Tuning a minibinder against a bacterial GxxExxY protein

The target is a bacterial GxxExxY protein: MAQLIHKKLSYIVRGVMIDVYNQLGPQFPEKIYQKAITYGLRKHNITCTPEKQFNLTYRSTSVGKYYVDHWLEKGKIILEIKVAPKIMPIHQAQTISYLKLTDADLAIIANFGAKSFEDKRLPNFIRDKTANFQWQPLGYWLIFMENS

The starting design is a 71-residue minibinder: DYEEYNKYGKLYNKLANELFAKHELEEKADGKEKAALLKQMKRTFKRIINAVVKMIDAVGRAEKKADKAAQ

Modelled complex:
Amino acid sequence: MAQLIHKKLSYIVRGVMIDVYNQLGPQFPEKIYQKAITYGLRKHNITCTPEKQFNLTYRSTSVGKYYVDHWLEKGKIILEIKVAPKIMPIHQAQTISYLKLTDADLAIIANFGAKSFEDKRLPNFIRDKTANFQWQPLGYWLIFMENS
Amino acid sequence: DYEEYNKYGKLYNKLANELFAKHELEEKADGKEKAALLKQMKRTFKRIINAVVKMIDAVGRAEKKADKAAQ
Repeated sequence: MAQLIHKKLSYIVRGVMIDVYNQLGPQFPEKIYQKAITYGLRKHNITCTPEKQFNLTYRSTSVGKYYVDHWLEKGKIILEIKVAPKIMPIHQAQTISYLKLTDADLAIIANFGAKSFEDKRLPNFIRDKTANFQWQPLGYWLIFMENS
Repeated sequence: DYEEYNKYGKLYNKLANELFAKHELEEKADGKEKAALLKQMKRTFKRIINAVVKMIDAVGRAEKKADKAAQ
């Protein structure tokens, strides 16, 4: 079972996001929060690649592309930014599939659309201890069910 | 929390296998049969999502316990 992965880094990242939420509030499109977060992370000298592209595959066939909102410190953390009433179960499942795709150590879902800032830590628990788990197909099923 | 994580991980694997099996049948089916299989697949997928959330929650509780113990 995972320890607090990247505790110090994630604390700083969370501080940046809370500051962005406190200054802007929940009234803006997702892109506004993305830009503000990029600025804040870079002010803290945190390496950040916004909209980093990854290929989606199923049985070795490319089926699409995924763009991570923020790819931090060469994959130590990925951020998924939401502007919604709450973080939904489907958002969490999507983020787990992104952890598999990116091989990042930790994902953080951050929601800027609610009455208060909310976030959720998703350690990449499928990496080492899920050898018996079939996480690869989750991304395929998410796309498949969306189109059905 | 380790026990809950493993419980829902096993459930996830079972449901994923069921979904693959139904998908193979769905690919060969047409009309009413295909529609019924797609409906079953959507129900199974919803159960998969819930199992994943249970695993995420279990890992989160384990992280909090480990952090508290280190203080």

The binder lays two helices across a largely hydrophobic site, which includes the target helix carrying Ile90 and Ile96, another carrying Trp141, Phe144 and Met145, and the loop residues Phe125 and Trp135. Acidic side chains on the binder's second helix pair with target Lys7, Lys120 and Arg121. All structures and outcomes here are computed, not measured in an assay. Each trial adds substitutions to the working design, meaning the best binder so far, and is compared with it.

Introduce Tyr5→Met/Phe20→Gln/Glu26→Trp into the first helix and what you get is a predicted improvement in binding. Glu26 only grazes target Phe144, whereas Trp26 packs against it, plausibly burying more of the ring. Met5 keeps target Phe125 but loses Met1, and Gln20 keeps target Trp141 but loses Pro137. No single substitution can be credited, and all three enter the working design.

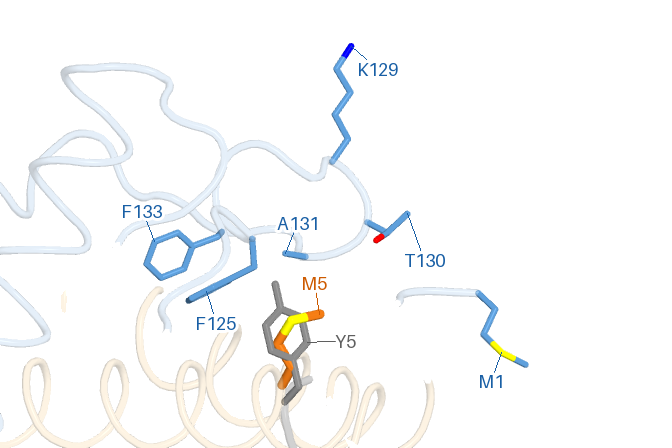
Tyr5→Met, with the old side chain in gray, the new one in orange, and target residues including Met1, Phe125 and Phe133 in blue. In every panel, a dashed line is a polar contact in that particular model; the discussion ignores those that don't recur across predictions.

According to the prediction, Phe45→Met/Ile56→Lys/Glu63→His makes the binder far worse at holding the target. On the second helix, Ile56 lies against target Gln92, Ile96, Leu122 and Phe125. Lysine hydrogen bonds to Gln92 but loses Phe125, and its charge probably suits these oily neighbors poorly. His63 gives up the salt bridge to target Arg121, and Met45 loses target Ile90. The set is dropped.

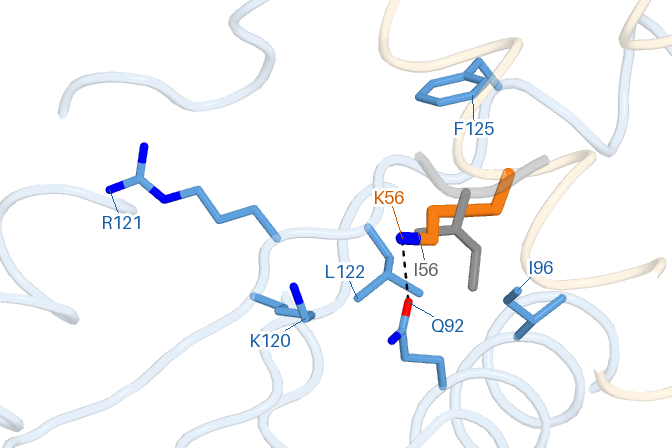
Ile56→Lys among target Gln92, Ile96, Leu122 and Phe125.

By the model's reckoning, the Tyr2→Phe/Phe45→Trp/Ala66→Glu variant is a weaker binder than the working design. Without a hydroxyl, Phe2 cannot keep tyrosine's hydrogen bond to target Thr130. The larger Trp45 trades target Ile90 for Leu138, and Glu66 loses alanine's packing on target Ala2. None is kept.

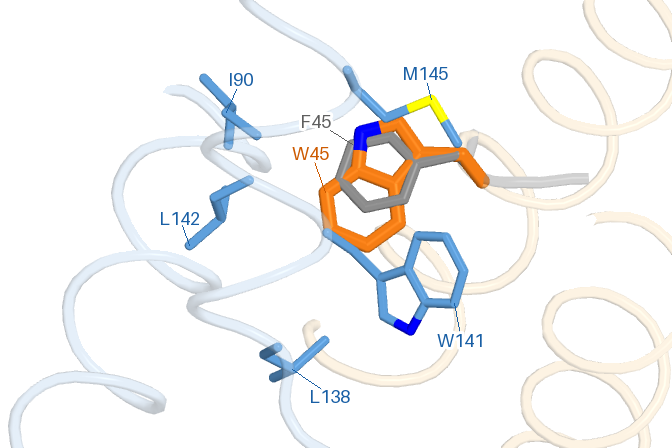
Phe45→Trp with target Ile90, Leu138, Trp141, Leu142 and Met145.

Ala16→Met/Lys42→Trp is predicted to favor complex formation. Ala16, on the first helix, has no steady partner, but methionine reaches target Gln136, Leu138 and Trp141. On the second helix, Trp42 rests on target Met145, which lysine only brushes. Both plausibly help by covering hydrophobic surface, although binder Asn6 also gains hydrogen bonds to the target backbone. The pair is carried forward.

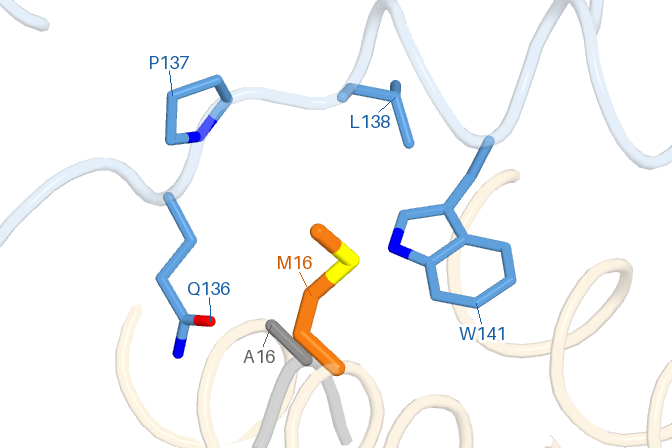
Ala16→Met beside target Gln136, Pro137, Leu138 and Trp141.

In the presence of Leu38→Phe/Phe45→Glu, predicted binding appears greatly diminished. Phe45 sits among target Ile90, Trp141, Leu142 and Met145, while glutamate leaves them all and touches only Phe144. A carboxylate is costly to bury, which likely explains the retreat. Phe38 also loses leucine's contact with target Ser148. The working design stands.

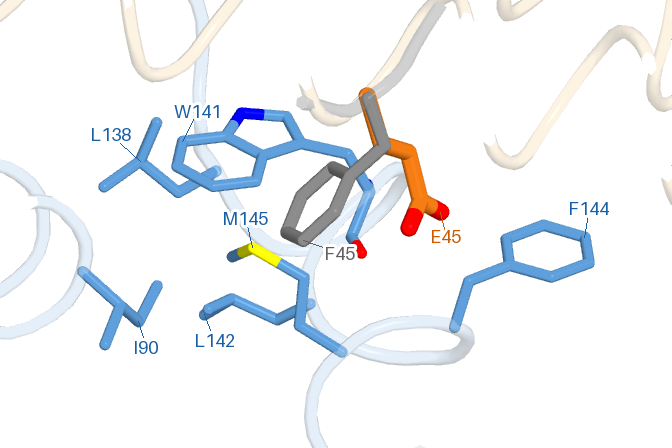
Phe45→Glu with target Ile90, Trp141, Leu142, Phe144 and Met145.

Introduce Tyr12→Trp/Ile56→Pro and the result is a steep decline in predicted binding. In the working design, Tyr12 packs against target Trp135 and Gln136 and hydrogen bonds to the latter's backbone. The variant cannot be placed reliably on the target, so its contacts offer no explanation. Proline lacks a backbone NH and may disrupt the second helix. Both substitutions are discarded.

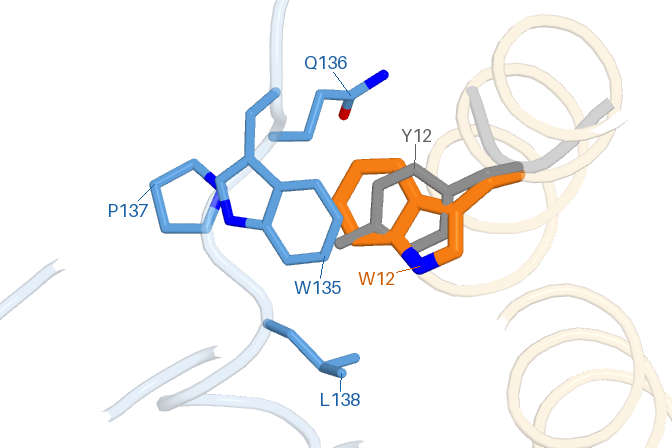
Tyr12→Trp, with the variant laid onto the earlier design's pose, near target Trp135 and Gln136.

According to the prediction, Val53→Leu/Asp67→Asn loosens the binder's hold. Leu53 touches target Pro89 and Gln92 just as valine does. The clearer change is near the binder's C terminus, where Asp67's salt bridge to target Lys7 becomes a hydrogen bond from neutral asparagine. The lost charge pairing may be the cost, and neither substitution stays.

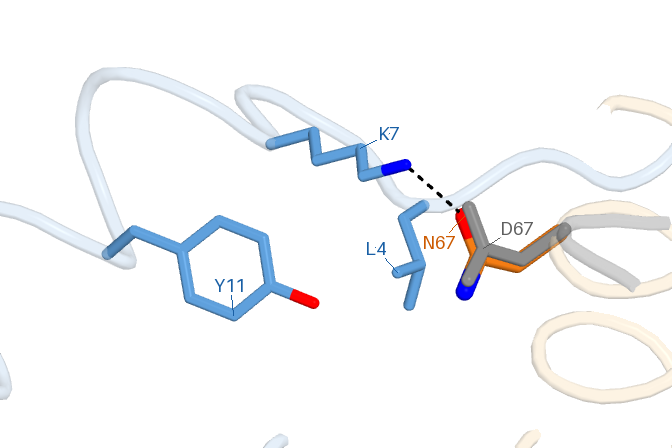
Asp67→Asn beside target Leu4, Lys7 and Tyr11.

The model reckons the Asn17→His/Glu63→Gln variant a weaker binder than the working design. Glutamine is close to glutamate in shape, yet it loses the salt bridge to target Arg121, the hydrogen bond to the Ile5 backbone, and packing on Gln3 and Pro123. That suggests charge matters here, though His17 also exchanges a hydrogen bond to target Gln136 for packing on Trp135. The pair is set aside.

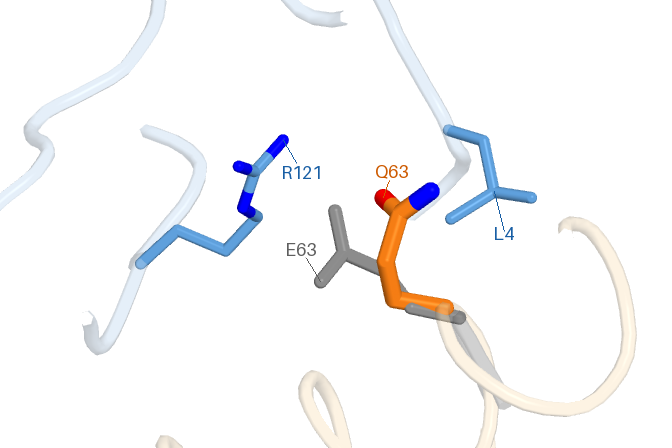
Glu63→Gln near target Leu4 and Arg121, with the old binder laid onto the new pose.

Met41→Ile/Trp42→Glu/Glu63→Ala is expected to disfavor complex formation. Ile41 keeps methionine's partners, target Phe144 and Met145, but Glu42 hardly reaches the Met145 that tryptophan covers. Ala63 forms a backbone hydrogen bond with target Ala2 and has no charge to offer Arg121. Either loss could matter, and the working design is unchanged.

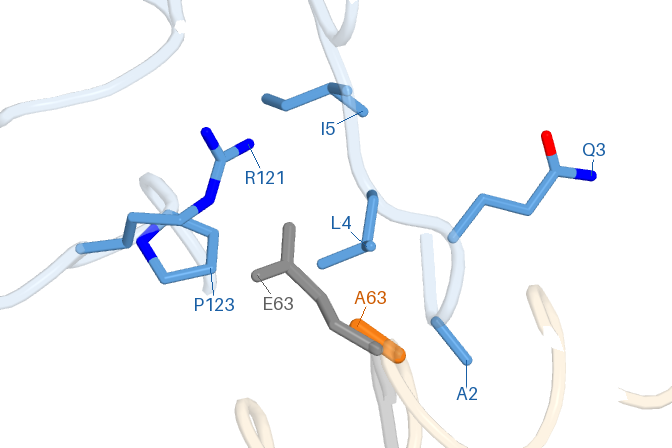
Glu63→Ala with target Ala2, Gln3, Leu4 and Arg121.

With Val52→Leu/Ile56→Thr present, modelled binding appears diminished. Leu52 adds target Ile96 and Trp135 to valine's contact with Ala93. One helical turn along, the smaller, more polar Thr56 loses target Gln92 and Leu122. That loss may outweigh the new packing, or leucine may crowd the site. Neither is retained.

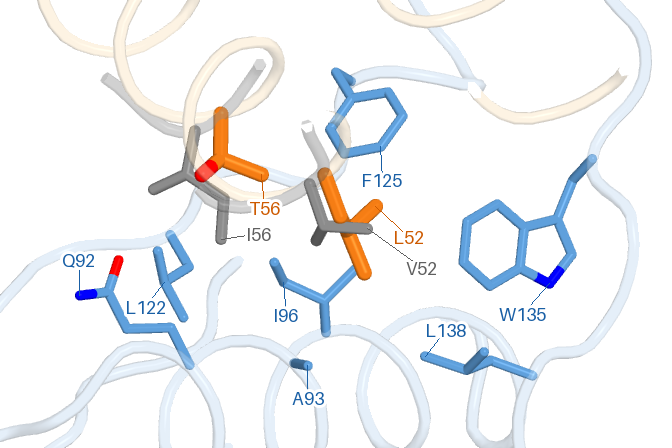
Ile56→Thr and Val52→Leu among target Gln92, Ala93, Ile96, Leu122 and Trp135.

Introduce Asn6→Asp/Glu27→Lys/Asp67→Ala and you get a decline in computed binding. Asn6 hydrogen bonds to the backbone of target Thr130 and Asn132. Aspartate loses those bonds, perhaps because its side chain cannot act as a donor. Ala67 removes the salt bridge to target Lys7, while position 27 has no steady contact before or after. The set is dropped.

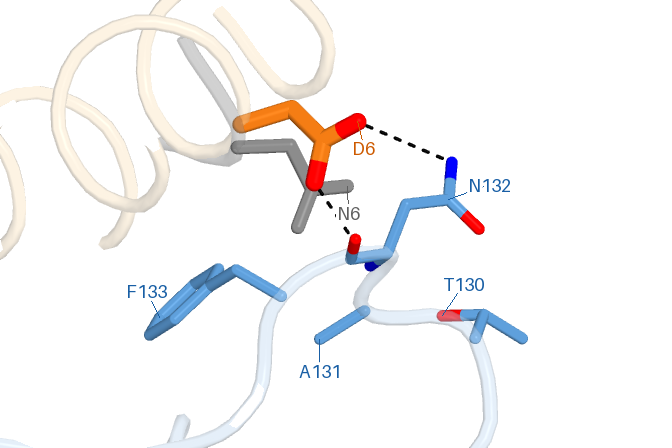
Asn6→Asp beside target Thr130, Ala131, Asn132 and Phe133.

The prediction has Ile48→Glu/Val52→Trp making the binder far worse at holding the target. Val52 sits against the small target Ala93, and Ile48 skims Leu138. The variant's placement is too uncertain to read contacts from, but a bulky ring and a new charge may both fit badly on this nonpolar face. The working design stands.

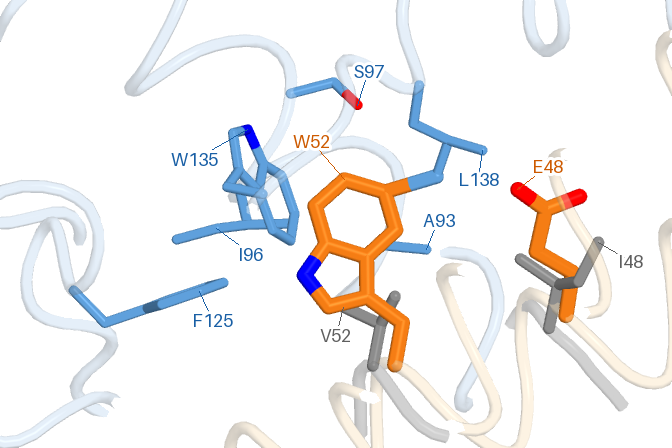
Val52→Trp and Ile48→Glu with target Ala93, Ile96, Trp135 and Leu138.

By the model's reckoning, Gln20→Asn/Ile56→Leu/Gln71→Asn gives a weaker binder than the working design. Positions 20 and 71 make only glancing contact in either form. Leu56 keeps target Leu122 and Phe125 but loses Gln92 and Ile96. Since leucine and isoleucine differ only in branching, shape may count here as well as hydrophobicity. None is kept.

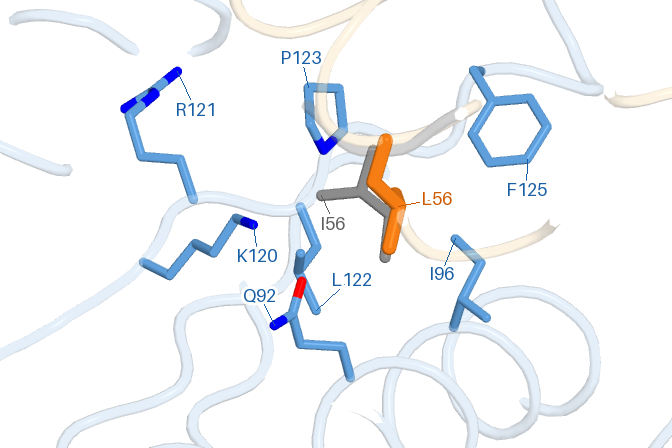
Ile56→Leu among target Gln92, Ile96, Leu122 and Phe125.

Tyr2→Gln/Phe45→Met is predicted to leave complex formation about the same. Gln2 gives up tyrosine's packing on target Ala2 and Thr130. Met45 loses target Ile90 but keeps Trp141, Leu142 and Met145, so a flexible hydrophobic chain seems an adequate substitute for the ring. This points to positions 56 and 63 as the likelier causes of the second trial's large drop. With no gain, the pair is not adopted.

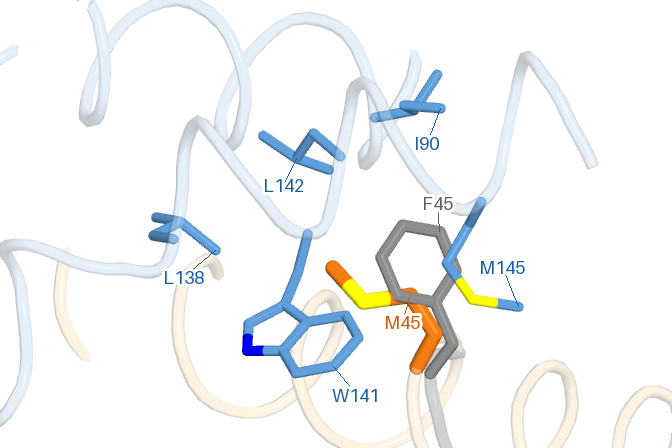
Phe45→Met with target Ile90, Trp141, Leu142 and Met145.

In the presence of Tyr2→Leu/Glu63→Phe, predicted binding falls sharply. Phe63 packs against target Leu4, Lys7, Leu106 and Arg121, but its ring can replace neither the Arg121 salt bridge nor the hydrogen bond to the Ile5 backbone. Packing seems a poor exchange for those polar links, although Leu2 also moves from target Ala2 and Thr130 to Leu4. Both are discarded.

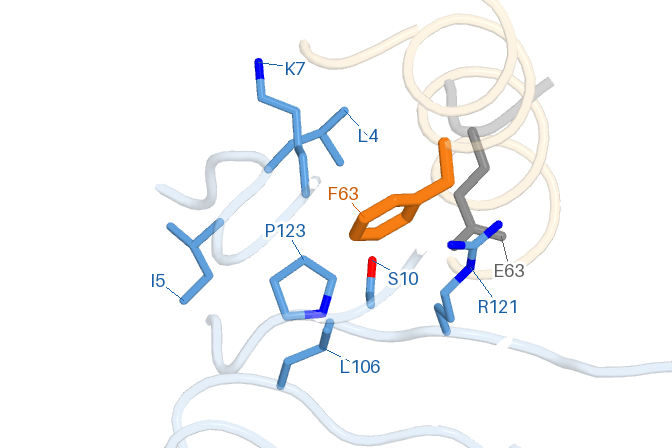
Glu63→Phe near target Leu4, Lys7, Leu106 and Arg121, with the old binder laid onto the new pose.

Introduce Gln20→Lys/Asp57→Leu and predicted binding declines. Lys20 hydrogen bonds to target Gln136 and packs against Trp141, which Gln20 by now only grazes. Leu57, however, gives up aspartate's salt bridge to target Lys120 and finds no steady partner, which is the likelier source of the decline. The working design is unchanged.

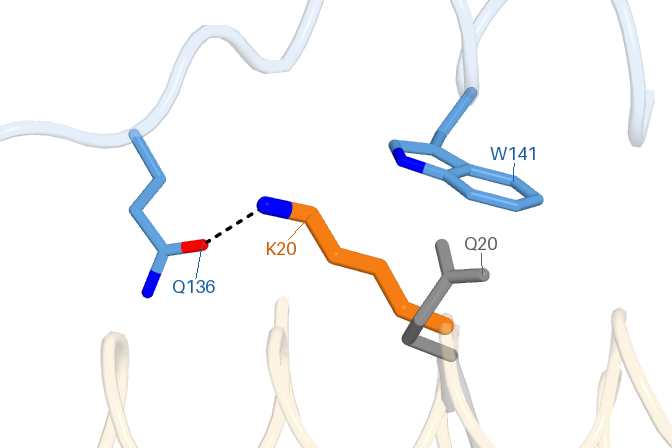
Gln20→Lys beside target Gln136 and Trp141.

According to the prediction, Tyr2→Glu/Asn13→Ile makes the binder better at holding the target. Asn13, on the first helix, hydrogen bonds with target Gln134 and Gln136, whereas isoleucine packs against Lys129, Thr130, Phe133 and Trp135. Glu2 touches target Met1 in place of Ala2 and Thr130. The pose shifts too, bringing binder Tyr12 onto target Ile96 and Ile126, and binder Met16 onto target Trp135. The added nonpolar packing plausibly outweighs the lost hydrogen bonds, though neither substitution is tested alone. Both are kept.

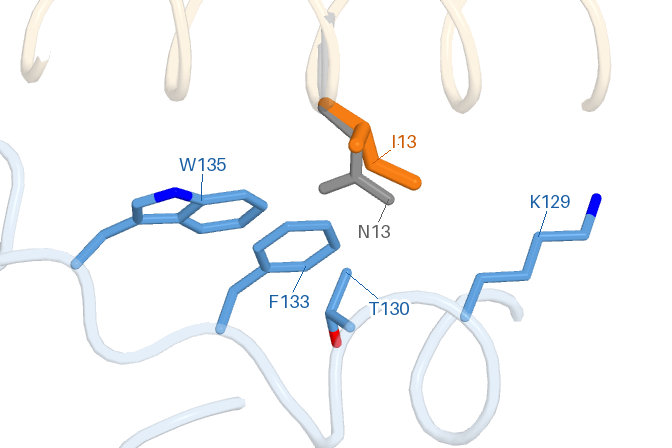
Asn13→Ile among target Lys129, Thr130, Phe133 and Trp135, with the old binder laid onto the new pose.

The best design overall is: DEEEMNKYGKLYIKLMNELQAKHELWEKADGKEKAALLKQMWRTFKRIINAVVKMIDAVGRAEKKADKAAQ

It carries Tyr2→Glu/Tyr5→Met/Asn13→Ile/Ala16→Met/Phe20→Gln/Glu26→Trp/Lys42→Trp. It is predicted to bind far better than the starting design, and its interface is modelled with confidence.

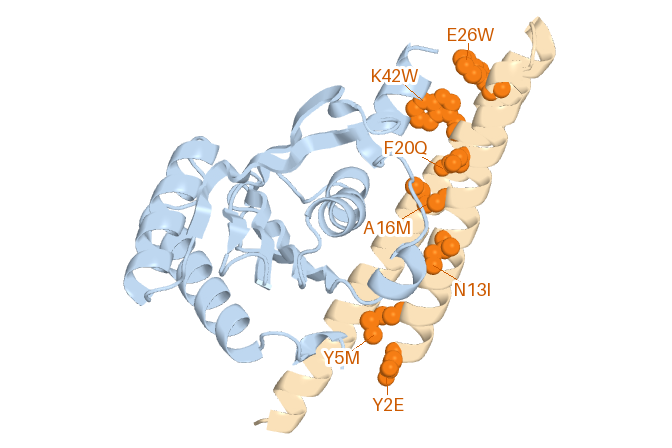
The final complex, with the target in pale blue, the binder in pale orange, and side chains that differ from the start as orange spheres.

Because substitutions always come in groups here, the lessons for single positions are inferences. Above all, the predictions favor broad hydrophobic coverage. Binder Trp26, Met41, Trp42 and Phe45 cover the target helix bearing Trp141, Phe144 and Met145, while binder Tyr12, Ile13 and Met16 gather around target Trp135. Position 45 appears to accept phenylalanine or methionine. Against target Gln92, Ala93 and Leu122, the favored fit is a compact valine at binder position 52 and isoleucine at 56, where every replacement tried belongs to a variant with weaker predicted binding.

The predictions also favor acidic side chains facing the target's basic residues, especially binder Glu63, which pairs with target Arg14 and Arg121 in the final complex. Binder Asp57 and Asp67 look useful in the earlier pose, though their salt bridges are absent from the final one. The changes to avoid, on this evidence, are charges at positions 45, 48 and 56, a bulky ring at 52, proline within the second helix, and loss of the negative charge at 63.